Biochemist: The surface this nanobody covers is mostly helical, with a few loop residues, and belongs to an ArsR family transcriptional regulator from a Thermoprotei archaeon.

The target sequence is: MSEEYSRLVGNIALREIINSLKSGEKTVNAIVEDLKKVSPSGITPLAVELYLWLLQQKGYVQAKGSGPNATYTITDKWKELESKAAK

The starting nanobody is: QVQLQESGGGLVQPGGSLRLSCTASESIYRGYDIGWYRQISGKERELVARISKDGGRIDYSDSVKGRFTITRDNTKNTVYLQMNSLKRGDTAVYYCNAASYEDGDLSYIWGQGTQVTVSS

Computed backbone of the complex, before any changes:
């Protein structure tokens, strides 16, 4: 069905970033704290920021502001992709 | 073999200007988003500016907005960071970064870094 959805959620870091954002808009540091809860050996703030940059390029995540205080949210484009892949 | 080559660092007085260059192989330049990060002594590496591979998206940290400009030169496979109105707080090692997302994998490459020192 949606090969893109499967590829994205098959990456554990990407999946957990998206799951973190399902509870509301967050900064990079807030996302990192959520990811530490599921993978303490984890992920650096830098890797999270790079993943977010790439998700923005695809239109799945949107940023408000810039720099360390920027916050991120899931877009309707992601929600549509996820709903099409639901089963 | 160095996949990203930075140049242009040096010593400059407050208020001065420098231009950093990051030259990449053709495949990296065309396939990766390229940006500049810096490491101020005693701190973690932080974003300065980045530009998407198609040039359509540019991001700056708040601390450099209005002073720094990132551009791509497709004829030279090079990304430039023009740094104006430099402050002592801009003193850092500046790193070029190339990042790509493919098939669920984040791939990224760092340059060796170039020192920028702002001192009166």
């Amino acid at each position: 069905m949606s090969e893109e959805y499967s590829r994205l959620v098959g990456n554990i870091a990407l999946r957990e970033i998206i799951n973190s954002l399902k509870s509301g808009e967050k900064t990079v540091n807030a996302i990192v704290e959520d990811l530490k809860k599921v993978s303490p050996s984890g992920i650096t703030p830098l890797a999270v920021e790079l993943y977010l940059w790439l998700l923005q390029q695809k239109g799945y995540v949107q940023a408000k502001g810039s720099g360390p205080n920027a916050t991120y949210t899931i877009t309707d484009k992601w929600k549509e992709l996820e709903s099409k892949a639901a089963k | 073999q160095v996949q990203l080559q930075e140049s242009g660092g040096g010593l400059v007085q407050p208020g001065g200007s420098l231009r950093l260059s990051c030259t990449a192989s053709e495949s990296i330049y065309r396939g990766y988003d390229i940006g500049w990060y810096r490491q101020i002594s005693g701190k973690e590496r932080e974003l300065v500016a980045r530009i998407s591979k198609d040039g359509g998206r540019i991001d700056y940290s708040d601390s450099v907005k209005g002073r720094f400009t990132i551009t791509r030169d497709n004829t030279k496979n090079t990304v430039y960071l023009q740094m104006n109105s430099l402050k002592r707080g801009d003193t850092a090692v500046y790193y070029c970064n190339a990042a790509s997302y493919e098939d669920g994998d984040l791939s990224y490459i760092w340059g060796q870094g170039t020192q920028v020192t702002v001192s009166s």

Structural biologist: Every structure and binding outcome here is computed, not measured. Numbering runs sequentially along each chain, with no antibody scheme. Substitutions are always in the binder, and each candidate is compared with the baseline, the best design so far.

Biochemist: Take N97M/S100G in CDR3. The start has no reliable pose, so neither old residue has known contacts. Is this candidate predicted to bind worse than the start?

Structural biologist: No, far better, and it becomes the baseline. Met97 rests on target Leu50, while Gly100 makes no consistent contact. Methionine plausibly suits a leucine better than polar asparagine does, though this pair cannot separate the two substitutions.

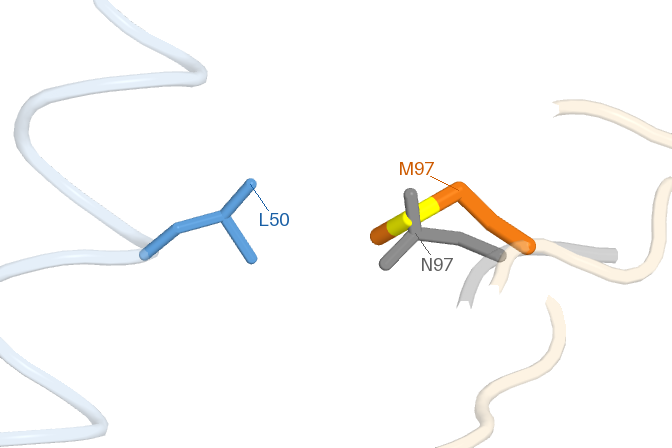
N97M beside target Leu50, with the old side chain gray, the new one orange and target residues blue. Each close-up shows one of several predicted models, with close polar atoms joined by dashes; a bond that most other predictions lack is treated as absent in the text.

Biochemist: In CDR2, Arg57 lies against target Trp53, Gln56 and Gln57; in CDR3, Tyr108 covers target Leu46 and Leu50. Would R57S/Y108F be predicted to bind better or worse?

Structural biologist: Worse. Ser57 only grazes target Trp53 and Gln57, Phe108 keeps just Leu50, and binder Ala99 loses Leu50. Thinner packing at either site could be responsible.

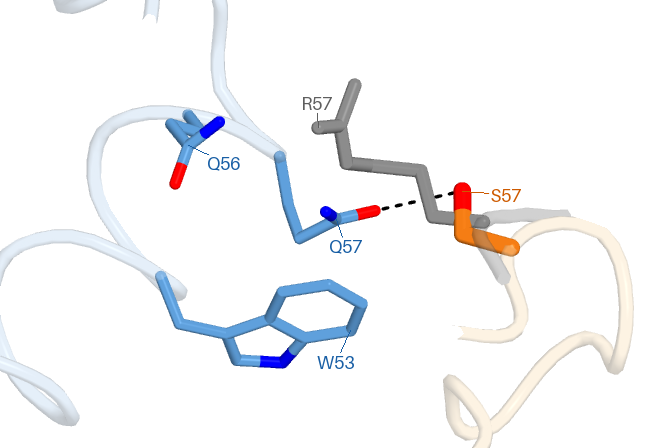
R57S with target Trp53, Gln56 and Gln57.

Biochemist: D59E/Y108D changes that same tyrosine, plus CDR2's Asp59, which touches target Trp53. Is the predicted effect on affinity positive, negative or null?

Structural biologist: Negative. Glu59 keeps target Trp53, but Asp108 reaches only Leu50. Binder Tyr101 gains target Leu8, while binder Ala99 and Leu106 lose Leu50 and Ala47, respectively. A carboxylate is probably a poor neighbor for leucines, though Glu59 may contribute.

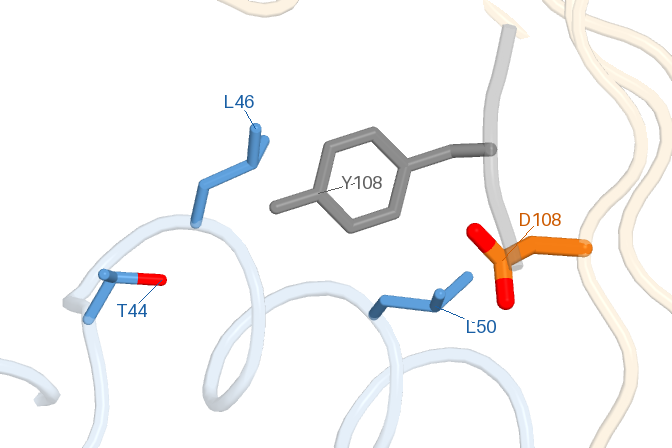
Y108D with target Thr44, Leu46 and Leu50.

Biochemist: R57E/Y101E replaces Arg57 and CDR3's Tyr101, which contacts target Leu50 and Leu54 and hydrogen-bonds to the Leu50 backbone. True or false: the pair is predicted to favor binding.

Structural biologist: False; it is predicted to disfavor binding strongly. Glu101 forms a salt bridge with target Arg7 and keeps Leu54, but gives up Leu50, while Glu57 loses target Gln56. The new charge pair apparently cannot repay those losses.

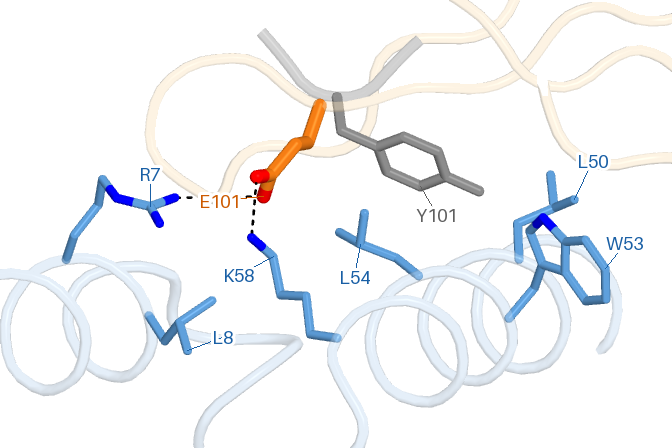
Y101E with target Arg7, Leu50 and Leu54 among its neighbors.

Biochemist: D33V/R57Y changes Arg57 together with CDR1's Asp33, which hydrogen-bonds to target Trp53 and Gln57. Is it expected to enhance or reduce affinity?

Structural biologist: It is expected to reduce it greatly, and no dependable pose remains. Valine's side chain cannot make aspartate's hydrogen bonds, which might matter, but this candidate alone cannot assign blame.

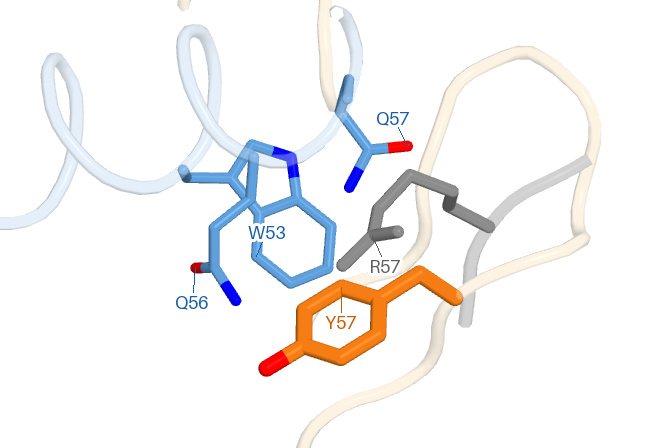
R57Y with target Trp53, Gln56 and Gln57.

Biochemist: In CDR2, Ile51 just brushes target Trp53, and Asp59 sits against it. Is I51P/D59E predicted to bind worse than the baseline?

Structural biologist: Yes, far worse, with no trustworthy pose. Proline removes a backbone NH and may distort the strand leading into CDR2, although Glu59 is not cleared.

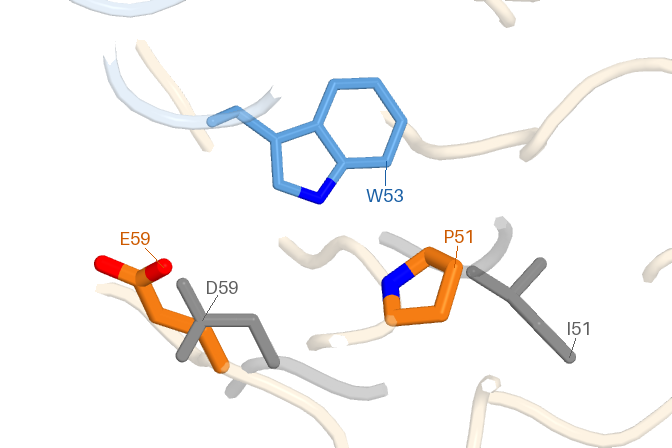
I51P and D59E with target Trp53.

Biochemist: Now R57Y alone, replacing the arginine on target Trp53, Gln56 and Gln57. Would predicted binding be better or worse?

Structural biologist: Better, and this is the new baseline. Tyr57 packs against target Trp53 and Gln57 and hydrogen-bonds to the Gln57 backbone. A rigid ring probably fits there better than flexible arginine. That also points to Val33 as the problem in D33V/R57Y.

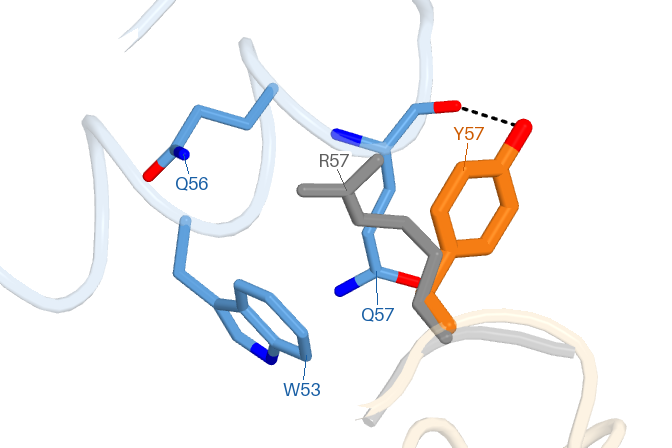
R57Y alongside target Trp53, Gln56 and Gln57.

Biochemist: Gly56 in CDR2 has no stable target contact. Is the predicted effect of G56K positive, negative or null?

Structural biologist: Essentially null, so the baseline stays. Lys56 finds no lasting partner either and presumably faces solvent.

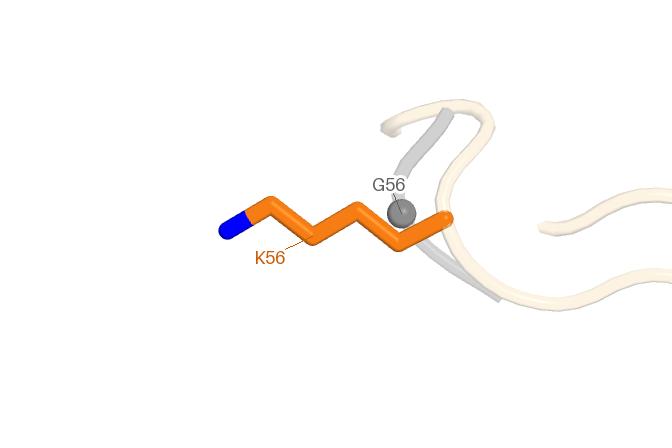
G56K, with no target residue near enough to draw.

Biochemist: G100S restores the original serine, where glycine makes no consistent contact. True or false: it is predicted to favor binding.

Structural biologist: False; predicted binding is about the same, and Gly100 stays. Ser100 also leaves the target alone, suggesting that Met97 supplied the gain from N97M/S100G.

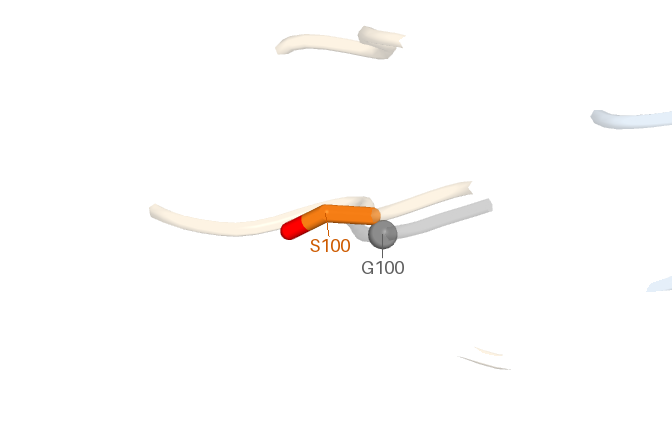
G100S, with no target residue within drawing range.

Biochemist: Asp33 hydrogen-bonds to target Trp53 and Gln57, and Tyr57 lies against both. Is D33H/Y57S expected to enhance or reduce affinity?

Structural biologist: It is expected to reduce it sharply. His33 touches both without hydrogen bonds, and Ser57 hardly reaches target Gln57. Binder Asp59 and Ala99 lose their contacts, and Tyr101 loses its backbone hydrogen bond while gaining target Leu8 and Leu14. The grip around target Trp53 seems to loosen from two sides.

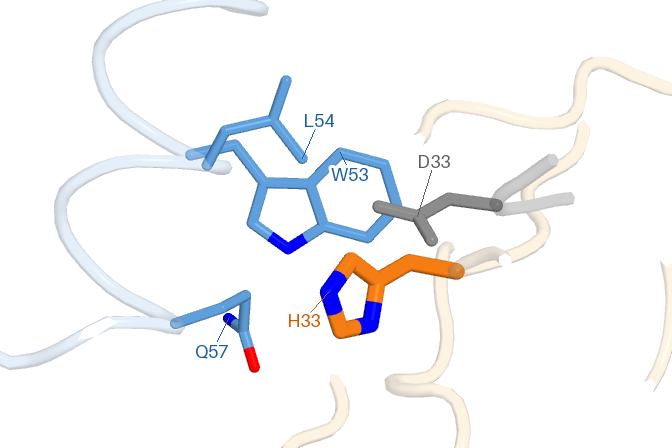
D33H with target Trp53, Leu54 and Gln57.

Biochemist: D33N/D105Q replaces that hydrogen-bonding aspartate and CDR3's Asp105, which skims target Asn11. Is it predicted to bind worse?

Structural biologist: Yes, worse. Asn33 only leans on target Trp53, and Gln105 has no regular contact. Despite its similar shape, asparagine does not reproduce the hydrogen bonds, a likely cause, though Gln105 may share the blame.

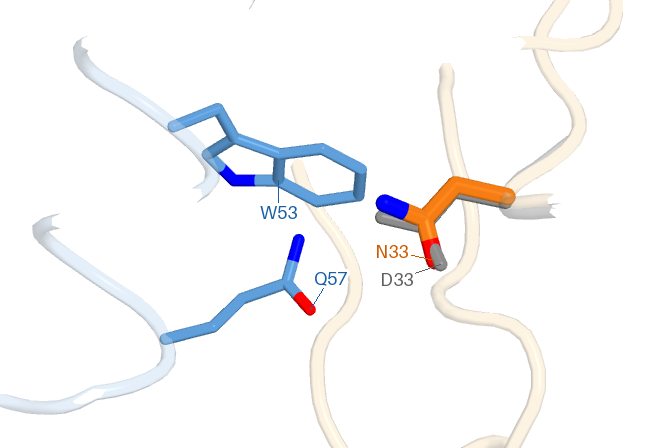
D33N with target Trp53 and Gln57.

Biochemist: And D33S alone, at the same position beside target Trp53 and Gln57: better or worse in the prediction?

Structural biologist: Worse. Ser33 touches target Trp53 but makes neither hydrogen bond. Binder Tyr101 also trades its hold on target Leu50 for Leu14 and Tyr51. With valine, histidine and asparagine all in poorer candidates, this position appears to need aspartate's carboxylate.

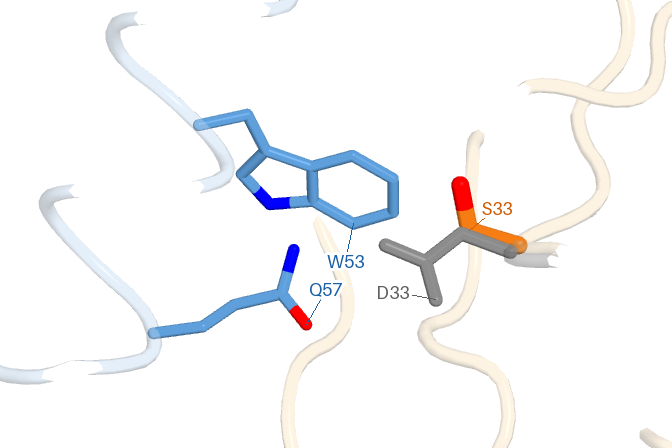
D33S with target Trp53 and Gln57.

Biochemist: CDR2's Arg50 rests on target Trp53, and CDR3's Leu106 on target Ala47, Leu50 and Tyr51. Is the predicted effect of R50K/L106I positive, negative or null?

Structural biologist: Strongly negative. Lys50 keeps target Trp53, Ile106 loses Ala47, and binder Tyr57 moves its hydrogen bond from the target Gln57 backbone to Gln56. These modest changes hardly explain the size of the drop. Arginine's flat guanidinium or leucine's shape may matter.

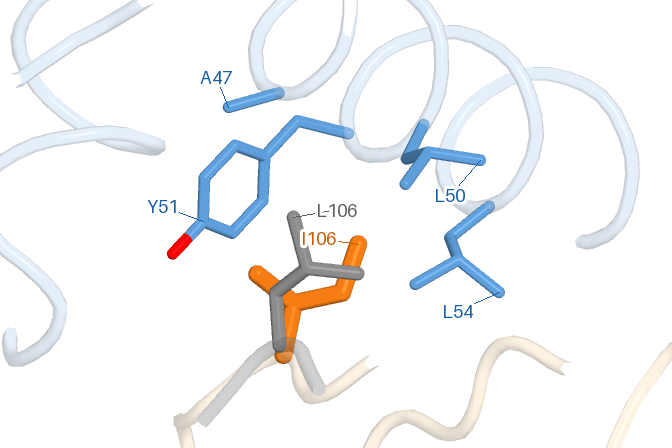
L106I with target Ala47, Leu50, Tyr51 and Leu54.

Biochemist: Y57F/G100S changes the contact-free Gly100 and removes the hydroxyl from Tyr57, which packs against target Trp53 and Gln57 and bonds to the Gln57 backbone. True or false: it is predicted to favor binding.

Structural biologist: False; predicted binding is roughly unchanged, and the baseline holds. Phe57 keeps the packing without the hydrogen bond, Ser100 stays clear, and binder framework Asp62 picks up target Ser66. The ring seems to be what counts.

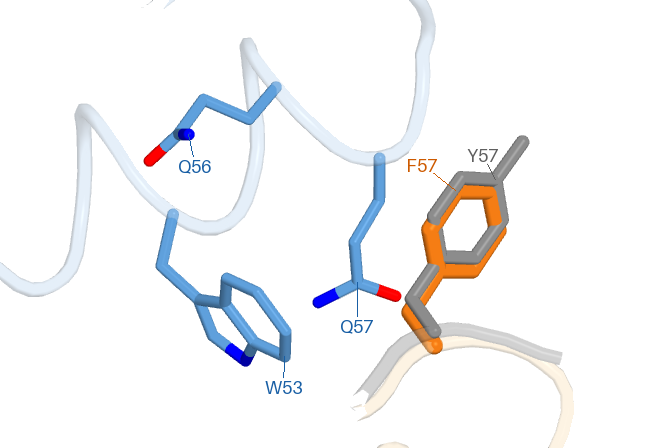
Y57F with target Trp53, Gln56 and Gln57.

Biochemist: Y57F/G104M changes that tyrosine along with CDR3's Gly104, whose backbone hydrogen-bonds to target Asn11. Is it expected to enhance or reduce affinity?

Structural biologist: It is expected to enhance it, and both substitutions enter the baseline. Met104 keeps that bond and nestles against target Arg7, Leu8, Leu14 and Lys58. Binder Tyr101 gains target Trp53, and binder Asp105 hydrogen-bonds to Asn11. Phe57 packs as before and looked neutral earlier, so the gain probably comes from methionine covering leucines and the aliphatic stems of arginine and lysine.

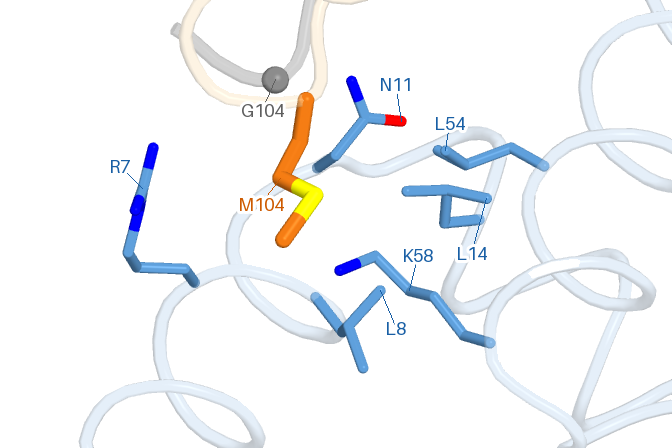
G104M with target Arg7, Leu8, Asn11, Leu14, Leu54 and Lys58.

Biochemist: In CDR3, Ala99 touches target Leu50, while Leu106 contacts target Ala47, Leu50 and Tyr51 and has a backbone hydrogen bond with Tyr51. Is A99Y/L106Y predicted to bind worse?

Structural biologist: Yes, far worse, and the pose shifts. Both tyrosines land on target Arg7, with Tyr99 also bonding to its backbone and touching Gly10 and Asn11. Binder Tyr37 leaves target Leu46, and binder Met104 and Asp105 lose their bonds to Asn11. The rings are probably too bulky for the original fit.

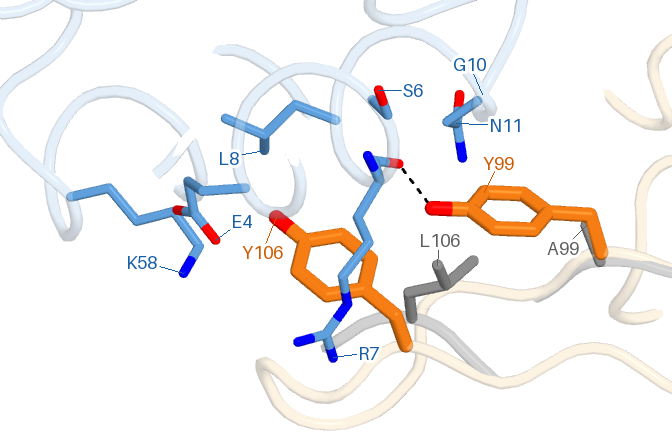
L106Y and A99Y near target Arg7, Gly10 and Asn11, with the old binder laid onto the new pose.

Biochemist: Tyr101 now contacts target Leu50, Trp53 and Leu54, and hydrogen-bonds to the Leu50 backbone. Would Y101L be predicted to bind better or worse?

Structural biologist: Worse. Leu101 touches only target Tyr51 and Leu54. Binder Met104 loses target Leu14, and binder Asp62 loses its backbone bond with target Ser66. Hydrophobicity alone seems insufficient: like glutamate, leucine lacks tyrosine's ring and hydroxyl.

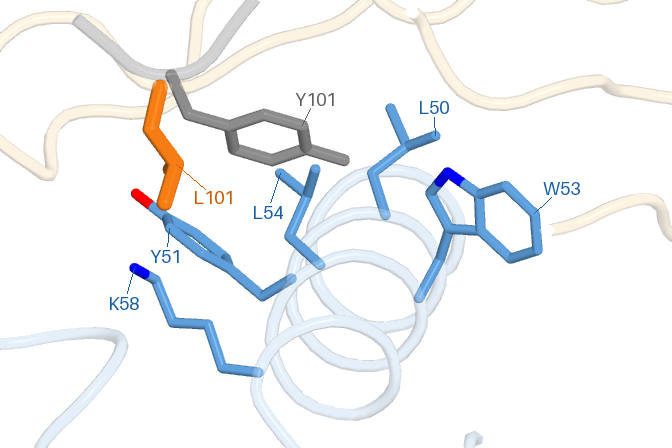
Y101L with target Leu50, Tyr51, Trp53, Leu54 and Lys58.

Biochemist: In CDR2, Arg50 lies on target Trp53, and Ser52 lightly touches target Trp53 and Gln57. Is the predicted effect of R50N/S52A positive, negative or null?

Structural biologist: Strongly negative, with no reliable pose. Both candidates replacing Arg50 fare badly, which would fit a cation–π interaction with the tryptophan that depends on arginine's shape. Neither isolates that residue, however.

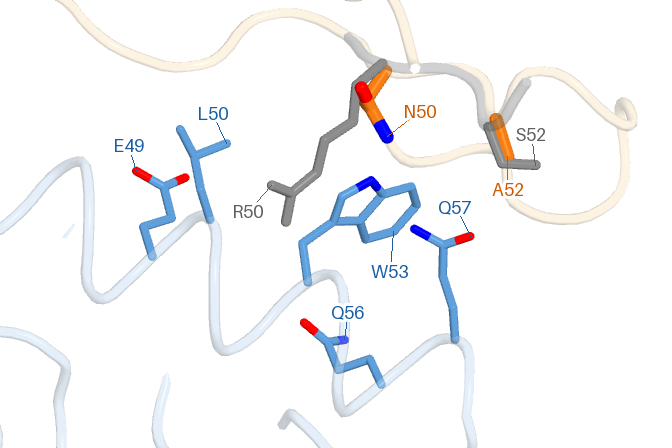
R50N and S52A near target Trp53, Gln56 and Gln57, with the variant laid onto the earlier design's pose.

Biochemist: Which design comes out best overall?

Structural biologist: The one carrying R57F/N97M/S100G/G104M. It has a confidently modelled interface and is predicted to bind far better than the start.

Its sequence is: QVQLQESGGGLVQPGGSLRLSCTASESIYRGYDIGWYRQISGKERELVARISKDGGFIDYSDSVKGRFTITRDNTKNTVYLQMNSLKRGDTAVYYCMAAGYEDMDLSYIWGQGTQVTVSS

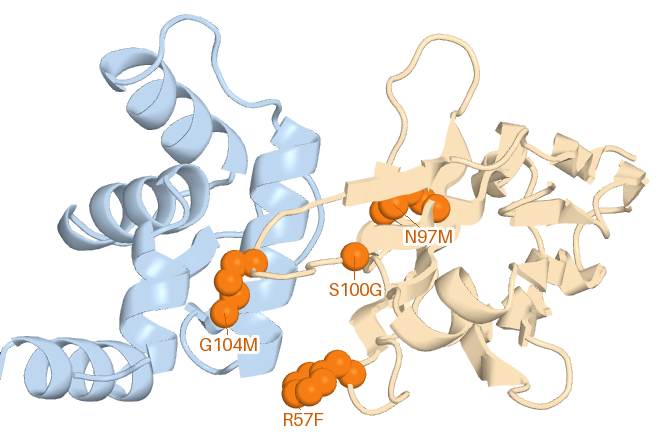
The final complex, with the target pale blue, the binder pale orange and side chains that differ from the start as orange spheres.

Biochemist: So what does this target want from a binder?

Structural biologist: The predictions favor covering three patches. Around target Trp53 and Gln57, they favor binder Asp33 for hydrogen bonds and an aromatic ring at 57, supported by Arg50 and Asp59. Over target Leu46 and Leu50, they favor nonpolar packing from binder Met97, Ala99, Leu106 and Tyr108 and framework Tyr37 and Trp110, with Tyr101 adding a ring and a backbone hydrogen bond. Near target Arg7, Leu8 and Leu14, they favor a long hydrophobic side chain like binder Met104, flanked by Asp103 pairing with Arg7 and Asp105 bonding to Asn11.

Binder positions 56 and 100 tolerate the substitutions tried. The predictions argue against replacing Asp33 or Tyr101. On the weaker evidence of paired substitutions, they also argue against replacing Arg50, or placing serine at 57, acid at 57 or 108, proline at 51, or bulky rings at 99 and 106.